# Designing a minibinder against a DUF4286 family protein

The target is a DUF4286 family protein from Bacteroides sp.

Target sequence: MMTIFNTTFFFAEAIAEKLRAELRTHWLKASTSLGVLPPLVLRMDAEEGVCRLAIQTYLQSPVEAERFEQEIASVLISYLTSMFGPEQFTAFSTIMEETEL

Starting binder: NRKERRIGKILAGMALVIRVLREFQRRHGGRRRFSAALQAELTAEVEAELREFLEEKAAQEEDMTEEELEEEIEEIIPILLDFLQWHIRQMQ

Predicted complex (target, then binder):
């Protein structure tokens, strides 16, 4: 049973190239290093002109996910928010667990 | 331009929704599940914050009429409340 740390990034097209580079350098590197599987990067259709991207990090437990949130995700979101500003960037994280139907 | 300003307001509004939601969670013991009563309370708080935000932005903009502000509120707030509902569902 795996725990998924999912973060959805919402952003203006104008910052897309720079944001993707920052996510590759910082977020994806952390997700790859700390995850038990390679992270999944998903692009979703834009809504209302707002671009959307998700990164899913696979972790061993909810405890590891809470630690990732506190030590990695919150720090990186603060950094990105300071870099781009709220009119250009925001993000939301959700912790999910594998389950059965 | 006007389209870019609208997108920026939506993004800043999303950021505000997230901040209000996080603060609401903190006040209620960090819970991820909200009763119908708490969801209604959260929604009302978010809507009030969003209205104030759009009014403050309008006050900073040259040539924004009262009619244009009302149109913006009627257009943007439902989008942001839908965004809030999506997040509430993701948390549960």
């Amino acid at each position: 049973m795996m725990t998924i740390f999912n973060t959805t990034f919402f952003f203006a097209e104008a910052i897309a190239e720079k944001l993707r580079a920052e996510l590759r350098t910082h977020w994806l590197k952390a997700s790859t290093s700390l995850g038990v599987l390679p992270p999944l990067v998903l692009r979703m259709d834009a809504e209302e002109g707002v671009c959307r991207l998700a990164i899913q990090t696979y972790l061993q437990s909810p405890v590891e996910a809470e630690r990732f949130e506190q030590e990695i995700a919150s720090v990186l979101i603060s950094y990105l928010t300071s870099m781009f500003g709220p009119e250009q960037f925001t993000a939301f994280s959700t912790i999910m667990e594998e389950t059965e139907l | 331009n006007r389209k870019e300003r609208r997108i920026g307001k939506i993004l800043a509004g999303m950021a505000l929704v997230i901040r209000v939601l996080r603060e609401f969670q903190r006040r209620h013991g960090g819970r991820r599940r909200f009763s119908a009563a708490l969801q209604a309370e959260l929604t009302a708080e978010v809507e009030a914050e969003l209205r104030e935000f759009l009014e403050e932005k309008a006050a900073q903009e040259e040539d924004m009429t009262e009619e244009e502000l009302e149109e913006e509120i009627e257009e943007i707030i439902p989008i942001l409340l839908d965004f809030l509902q999506w997040h509430i569902r993701q948390m549960q």

All structures and changes in binding here are computed, not measured.

## The binder's first and third helices

Problem: Binder Ile79, in helix 3, rests against target Glu48. What does Ile79→Phe do?

Solution: Predicted binding is essentially unchanged, so the starting design remains the running best. The ring reaches target Glu47 too, without evident benefit.

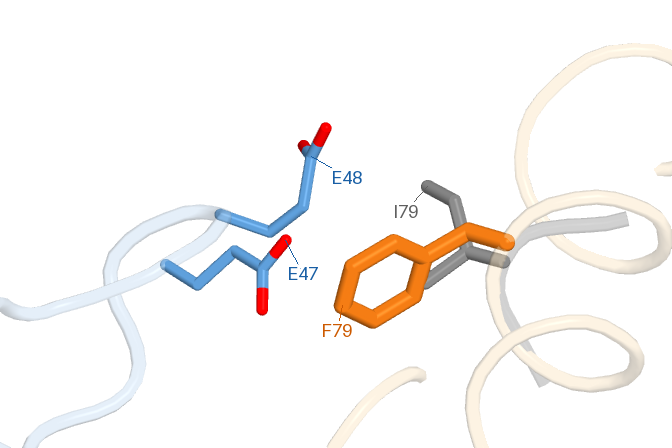
Ile79→Phe beside target Glu47 and Glu48, with the old side chain gray, the new one orange and target residues blue. These views use one predicted model apiece and draw its polar contacts as dashes; the description keeps to bonds found in a majority of the models.

Problem: In helix 1, Leu11 nestles among target Phe10, Phe11, Ala12, Val50, Glu87 and Gln88, while Ala15 grazes target Pro86 and Thr90. What follows from Leu11→Asn with Ala15→Arg?

Solution: The variant scores far below the running best, with no reliable placement on the target. Burying a polar amide or crowding in arginine could each be responsible.

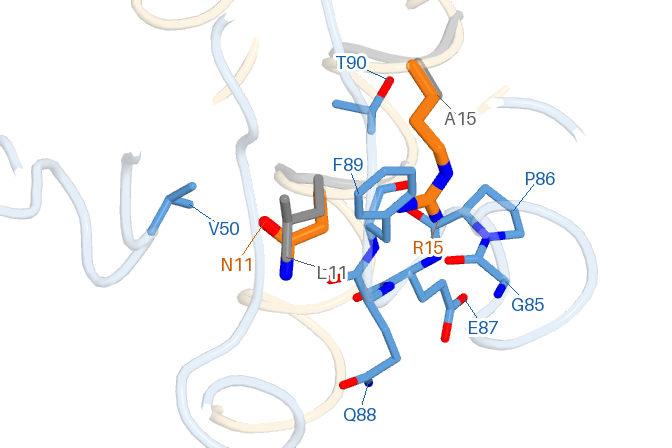
Leu11→Asn and Ala15→Arg, overlaid on the earlier pose, near target Val50, Pro86, Glu87 and Thr90.

Problem: What about Ala15→Thr alone, beside the same target Pro86 and Thr90?

Solution: Predicted affinity decreases. Threonine presses against Pro86 and hydrogen-bonds to Thr90, but binder Met14 loses target Val50. The branched side chain may nudge the helix out of place.

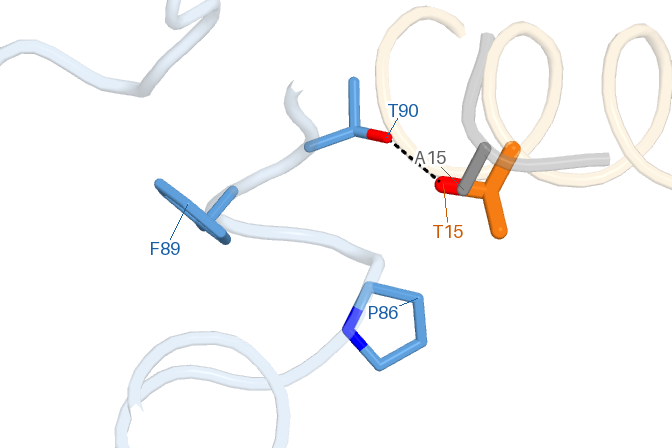
Ala15→Thr near target Pro86, Phe89 and Thr90.

Problem: Gly8, in helix 1, just brushes target Glu87. How does Gly8→Asn fare?

Solution: It is far inferior by the score, and the binder's position becomes uncertain. There may be little room for a side chain here.

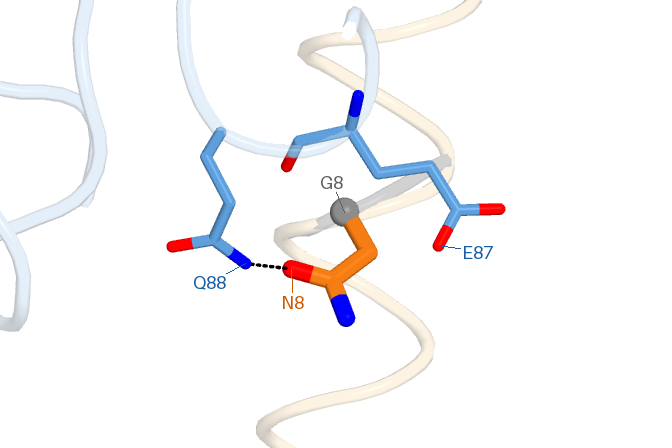
Gly8→Asn near target Glu87 and Gln88.

Problem: Farther along helix 1, Ile18 lies against target Phe92. What is the effect of Ile18→Arg?

Solution: Predicted binding is sharply reduced. Arginine hydrogen-bonds to the backbone of target Ala91, and binder Ile10 and Trp86 gain contacts with target Val50 and Phe10, respectively. These gains apparently cannot replace nonpolar packing against Phe92.

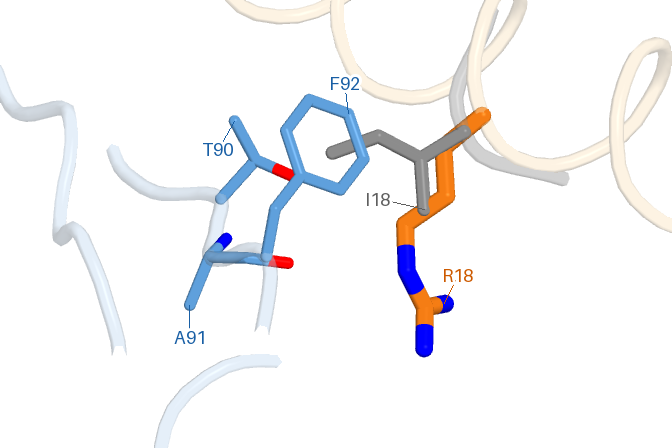
Ile18→Arg near target Thr90, Ala91 and Phe92.

Problem: Leu11 occupies its pocket while Met14, one turn away, touches target Phe10 and Val50. What happens with Leu11→Lys and Met14→His?

Solution: The pair is computed to be very unfavorable, and no dependable binding arrangement emerges. Both put polar groups against nonpolar surface, which is probably costly, though their effects cannot be separated.

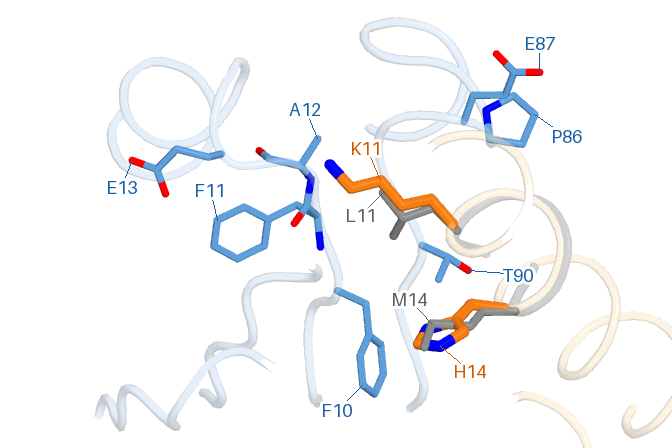
Leu11→Lys and Met14→His, overlaid on the earlier pose, near target Phe10, Phe11, Ala12 and Glu87.

Problem: Ile10, in helix 1, skims target Glu48 and Val50, and the loop residue Arg32 skims target Ile95. What do Ile10→Ser and Arg32→Lys do together?

Solution: Predicted affinity falls steeply, and the docking is unclear. Serine removes nonpolar bulk whereas lysine preserves charge, making Ser10 the likelier cause, but neither edit is isolated.

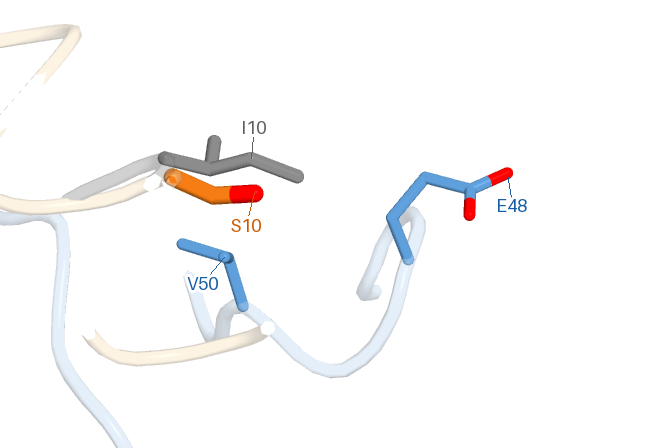
Ile10→Ser near target Glu48 and Val50.

Problem: Phe83, in helix 3, meets the ring of target Phe10. Where does Phe83→Val rank?

Solution: It scores far below the running best and has no trustworthy pose. Valine is hydrophobic too, but probably too short to fill the ring's place.

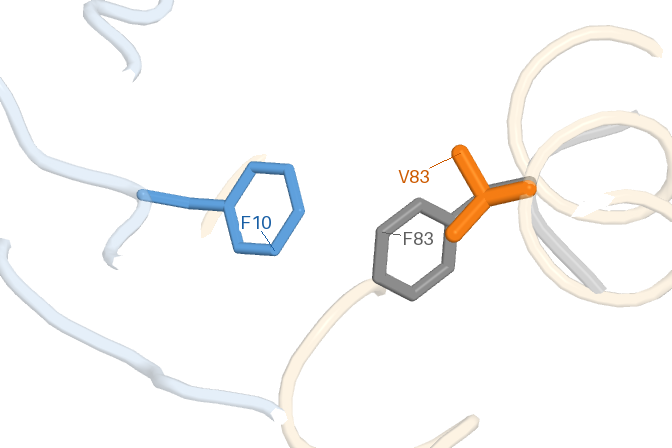
Phe83→Val, overlaid on the earlier pose, beside target Phe10.

## Around the target's glutamates and Ile95

Problem: Phe53, in helix 2, has no consistent target contact, and Ile79 touches target Glu48. What comes of combining Phe53→Tyr with Ile79→Phe?

Solution: Predicted binding is improved, and this variant becomes the running best. Tyr53 hydrogen-bonds to target Glu87, and Phe79 spans target Glu47 and Glu48. Binder Ile10 also gains contact with target Val50, and binder Arg22 with target Phe92. Since Phe79 alone made no difference, the new hydroxyl probably matters, by itself or in concert with Phe79.

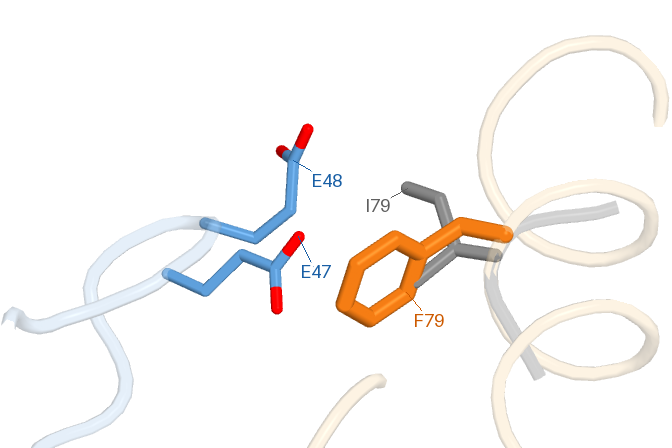
Ile79→Phe beside target Glu47 and Glu48.

Problem: Arg32 makes only glancing contact with target Ile95. How does the loop respond to Arg32→Pro?

Solution: The variant scores about level with the running best and is not kept. Proline has no persistent target contact, and binder Arg22 loses target Phe92, suggesting that neither contact contributes much.

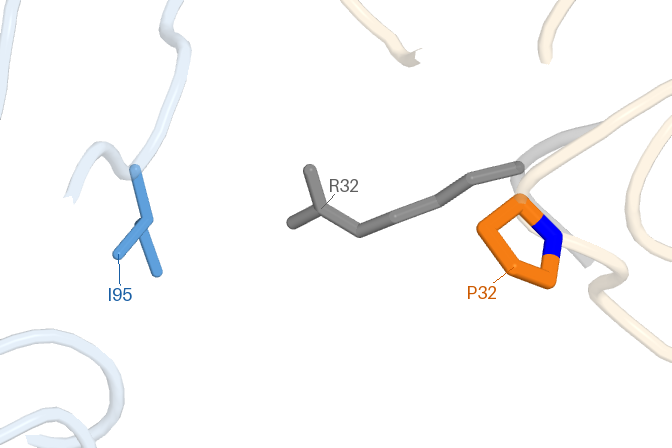
Arg32→Pro near target Ile95.

Problem: Phe79 now lies across target Glu47 and Glu48. What does Phe79→Asn do there?

Solution: Predicted affinity decreases greatly, although asparagine hydrogen-bonds to Glu48. Isoleucine and phenylalanine both serve here, so the position seems to need nonpolar bulk, perhaps to cover the glutamates' carbon chains or support the binder's own helices.

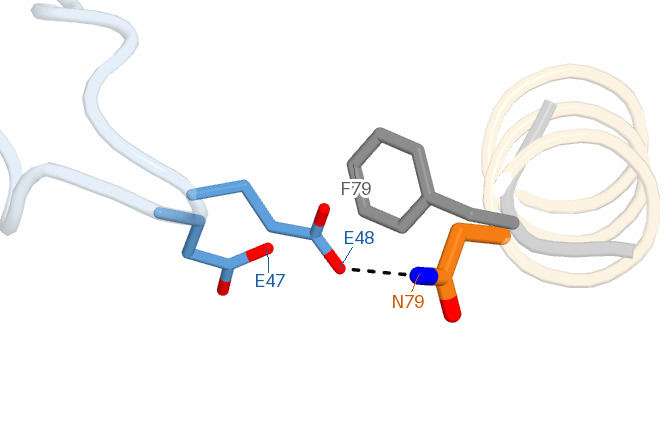
Phe79→Asn beside target Glu47 and Glu48.

Problem: Arg6, in helix 1, forms a salt bridge with target Glu48. What is the result of Arg6→Tyr?

Solution: The variant is inferior by the score. Tyrosine still hydrogen-bonds to Glu48, but a neutral hydroxyl probably offers this acidic loop less than a positive charge does.

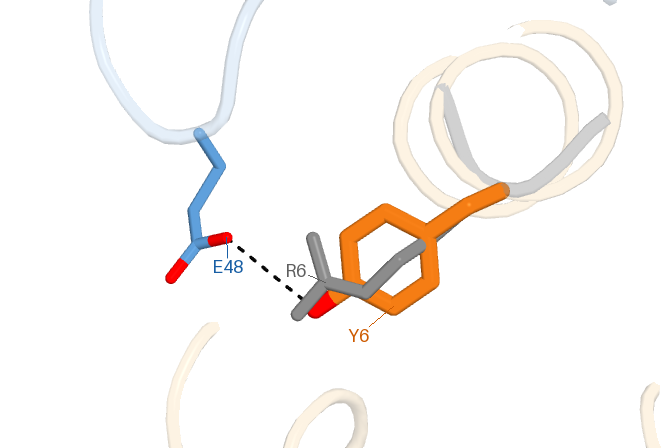
Arg6→Tyr beside target Glu48.

## The pocket and the neighboring strands

Problem: Leu11 is still surrounded by target Phe10, Phe11, Ala12, Val50, Glu87 and Gln88. What changes with its isomer, Leu11→Ile?

Solution: Predicted affinity increases, making this the running best. Isoleucine gives up Phe10, keeps the other neighbors and reaches target Phe89, while binder Ala15 settles against target Thr90. Branching nearer the backbone seems to fit the pocket better while keeping it nonpolar.

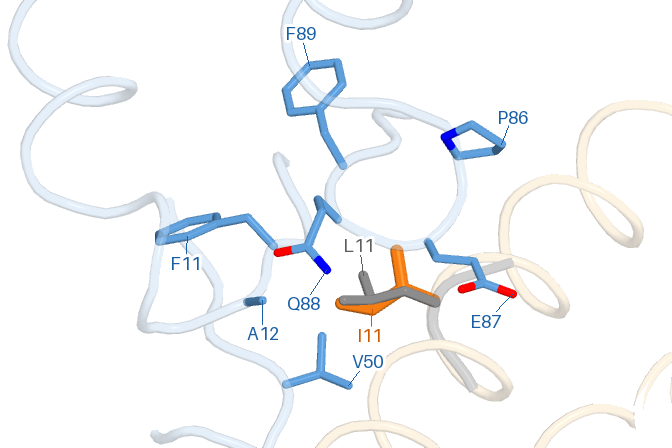
Leu11→Ile among target Phe11, Ala12, Val50, Glu87, Gln88 and Phe89.

Problem: Ala15 now sits against target Thr90, and Lys57, in helix 2, forms a salt bridge with target Glu87. What about Ala15→Glu with Lys57→Ile?

Solution: Predicted binding is greatly reduced, and the binder cannot be placed with confidence. Glutamate may crowd a tight spot, while isoleucine removes a charge pair. This variant alone cannot apportion the loss.

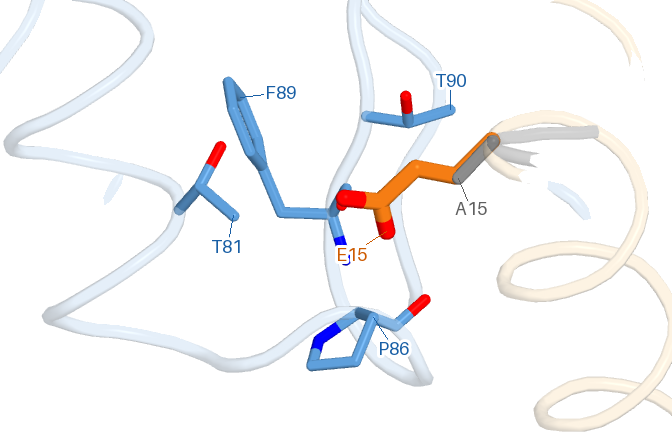
Ala15→Glu, overlaid on the earlier pose, near target Pro86, Phe89 and Thr90.

Problem: His87, in helix 3, touches target Phe92. How does His87→Leu compare?

Solution: The edit is computed to be favorable and joins the running best. Leucine keeps the Phe92 contact, binder Trp86 gains target Thr8 and Phe10, and binder Ile10 gains target Glu48. A fully nonpolar side chain probably suits this aromatic face and lets helix 3 sit closer.

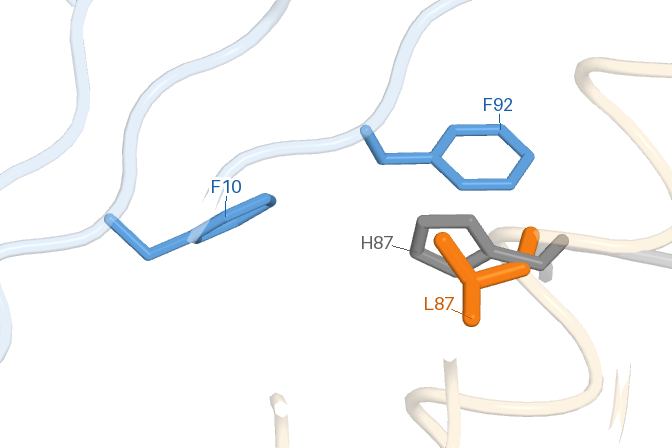
His87→Leu near target Phe10 and Phe92.

## The target's acidic loops

Problem: Ile7, in helix 1, leans on target Gly49. What does the shortening Ile7→Val do?

Solution: Predicted binding is unchanged, or nearly so, and Ile7 stays. Valine still reaches Gly49, so the extra carbon appears dispensable.

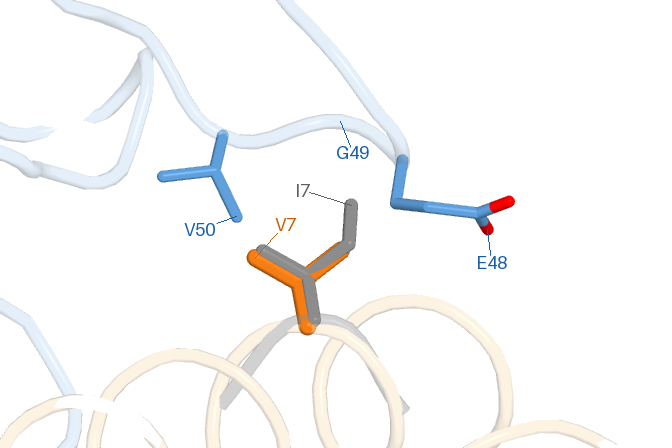
Ile7→Val near target Glu48, Gly49 and Val50.

Problem: Lys57 still pairs with target Glu87. What happens with Lys57→Ile alone?

Solution: The score holds about steady, and the edit is not adopted. Isoleucine only grazes Glu87, so the salt bridge seems to add little, perhaps because water competes for it. This points to Ala15→Glu as the likelier cause of the earlier paired loss.

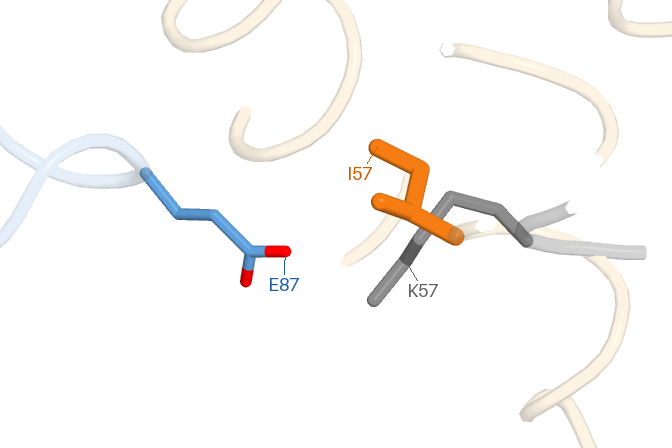
Lys57→Ile beside target Glu87.

Problem: And what if Lys57, facing that same target Glu87, undergoes Lys57→Arg?

Solution: The variant is neither superior nor inferior by the score, so lysine remains. Arginine preserves the salt bridge, and the tie again suggests a tolerant position.

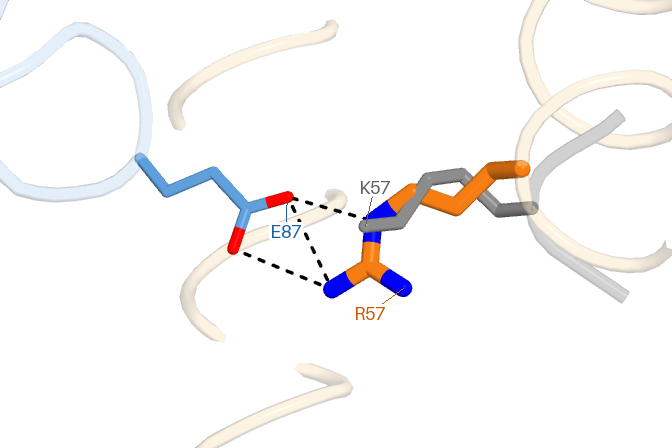
Lys57→Arg beside target Glu87.

Problem: Phe79 covers target Glu47 and Glu48. How does the larger ring of Phe79→Trp fare?

Solution: Predicted affinity hardly moves, and Phe79 is retained. Tryptophan touches the same glutamates, so its extra area apparently finds nothing useful to cover.

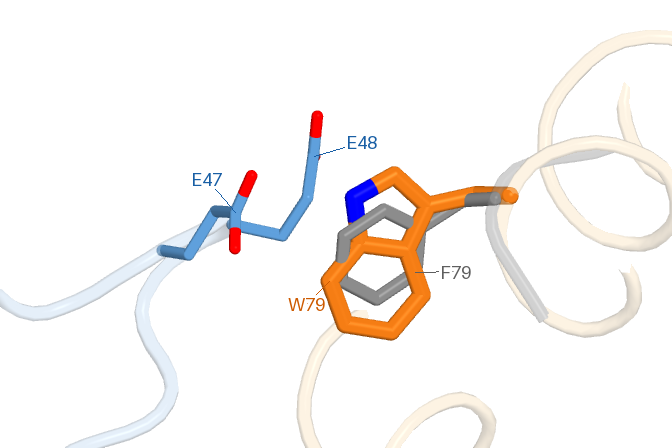
Phe79→Trp beside target Glu47 and Glu48.

## What the target wants

The overall best design carries Leu11→Ile, Phe53→Tyr, Ile79→Phe and His87→Leu. It scores far above the start, and its interface is predicted with confidence.

Final binder: NRKERRIGKIIAGMALVIRVLREFQRRHGGRRRFSAALQAELTAEVEAELREYLEEKAAQEEDMTEEELEEEIEEIIPFLLDFLQWLIRQMQ

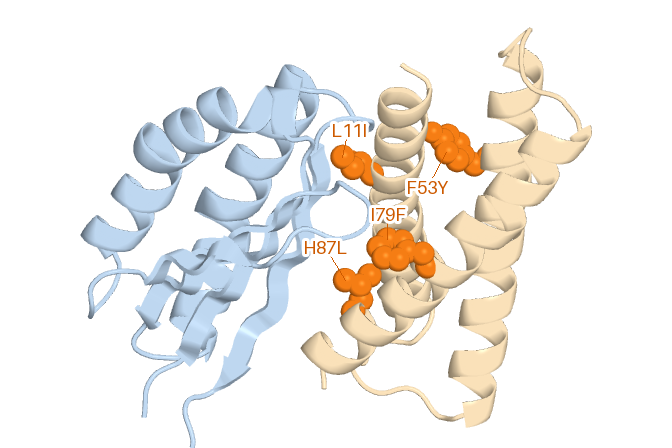
The final complex, with the target pale blue, the binder pale orange and side chains that differ from the start shown as orange spheres.

The predictions favor a closely fitted nonpolar center. Binder Ile11 fills the pocket bounded by target Phe11, Val50 and Phe89. Binder Met14, Phe83 and Trp86 cover target Phe10, while binder Ile18, Leu21, Leu87 and Met91 gather around target Phe92.

At the acidic loops, they favor a positive charge at binder position 6 and a bulky hydrophobic residue at 79, both facing target Glu48. Tyrosine is favored at 53 alongside Phe79, although its hydrogen bond to target Glu87 is not among the final design's contacts. Binder positions 7, 32 and 57 tolerate the single edits tried.

The models argue against enlarging binder Gly8 or Ala15, shrinking Phe83, or putting polar groups at 18 and 79, and probably at 10, 11 and 14. On this target, a new hydrogen bond is not expected to repay the loss of well-fitted nonpolar packing.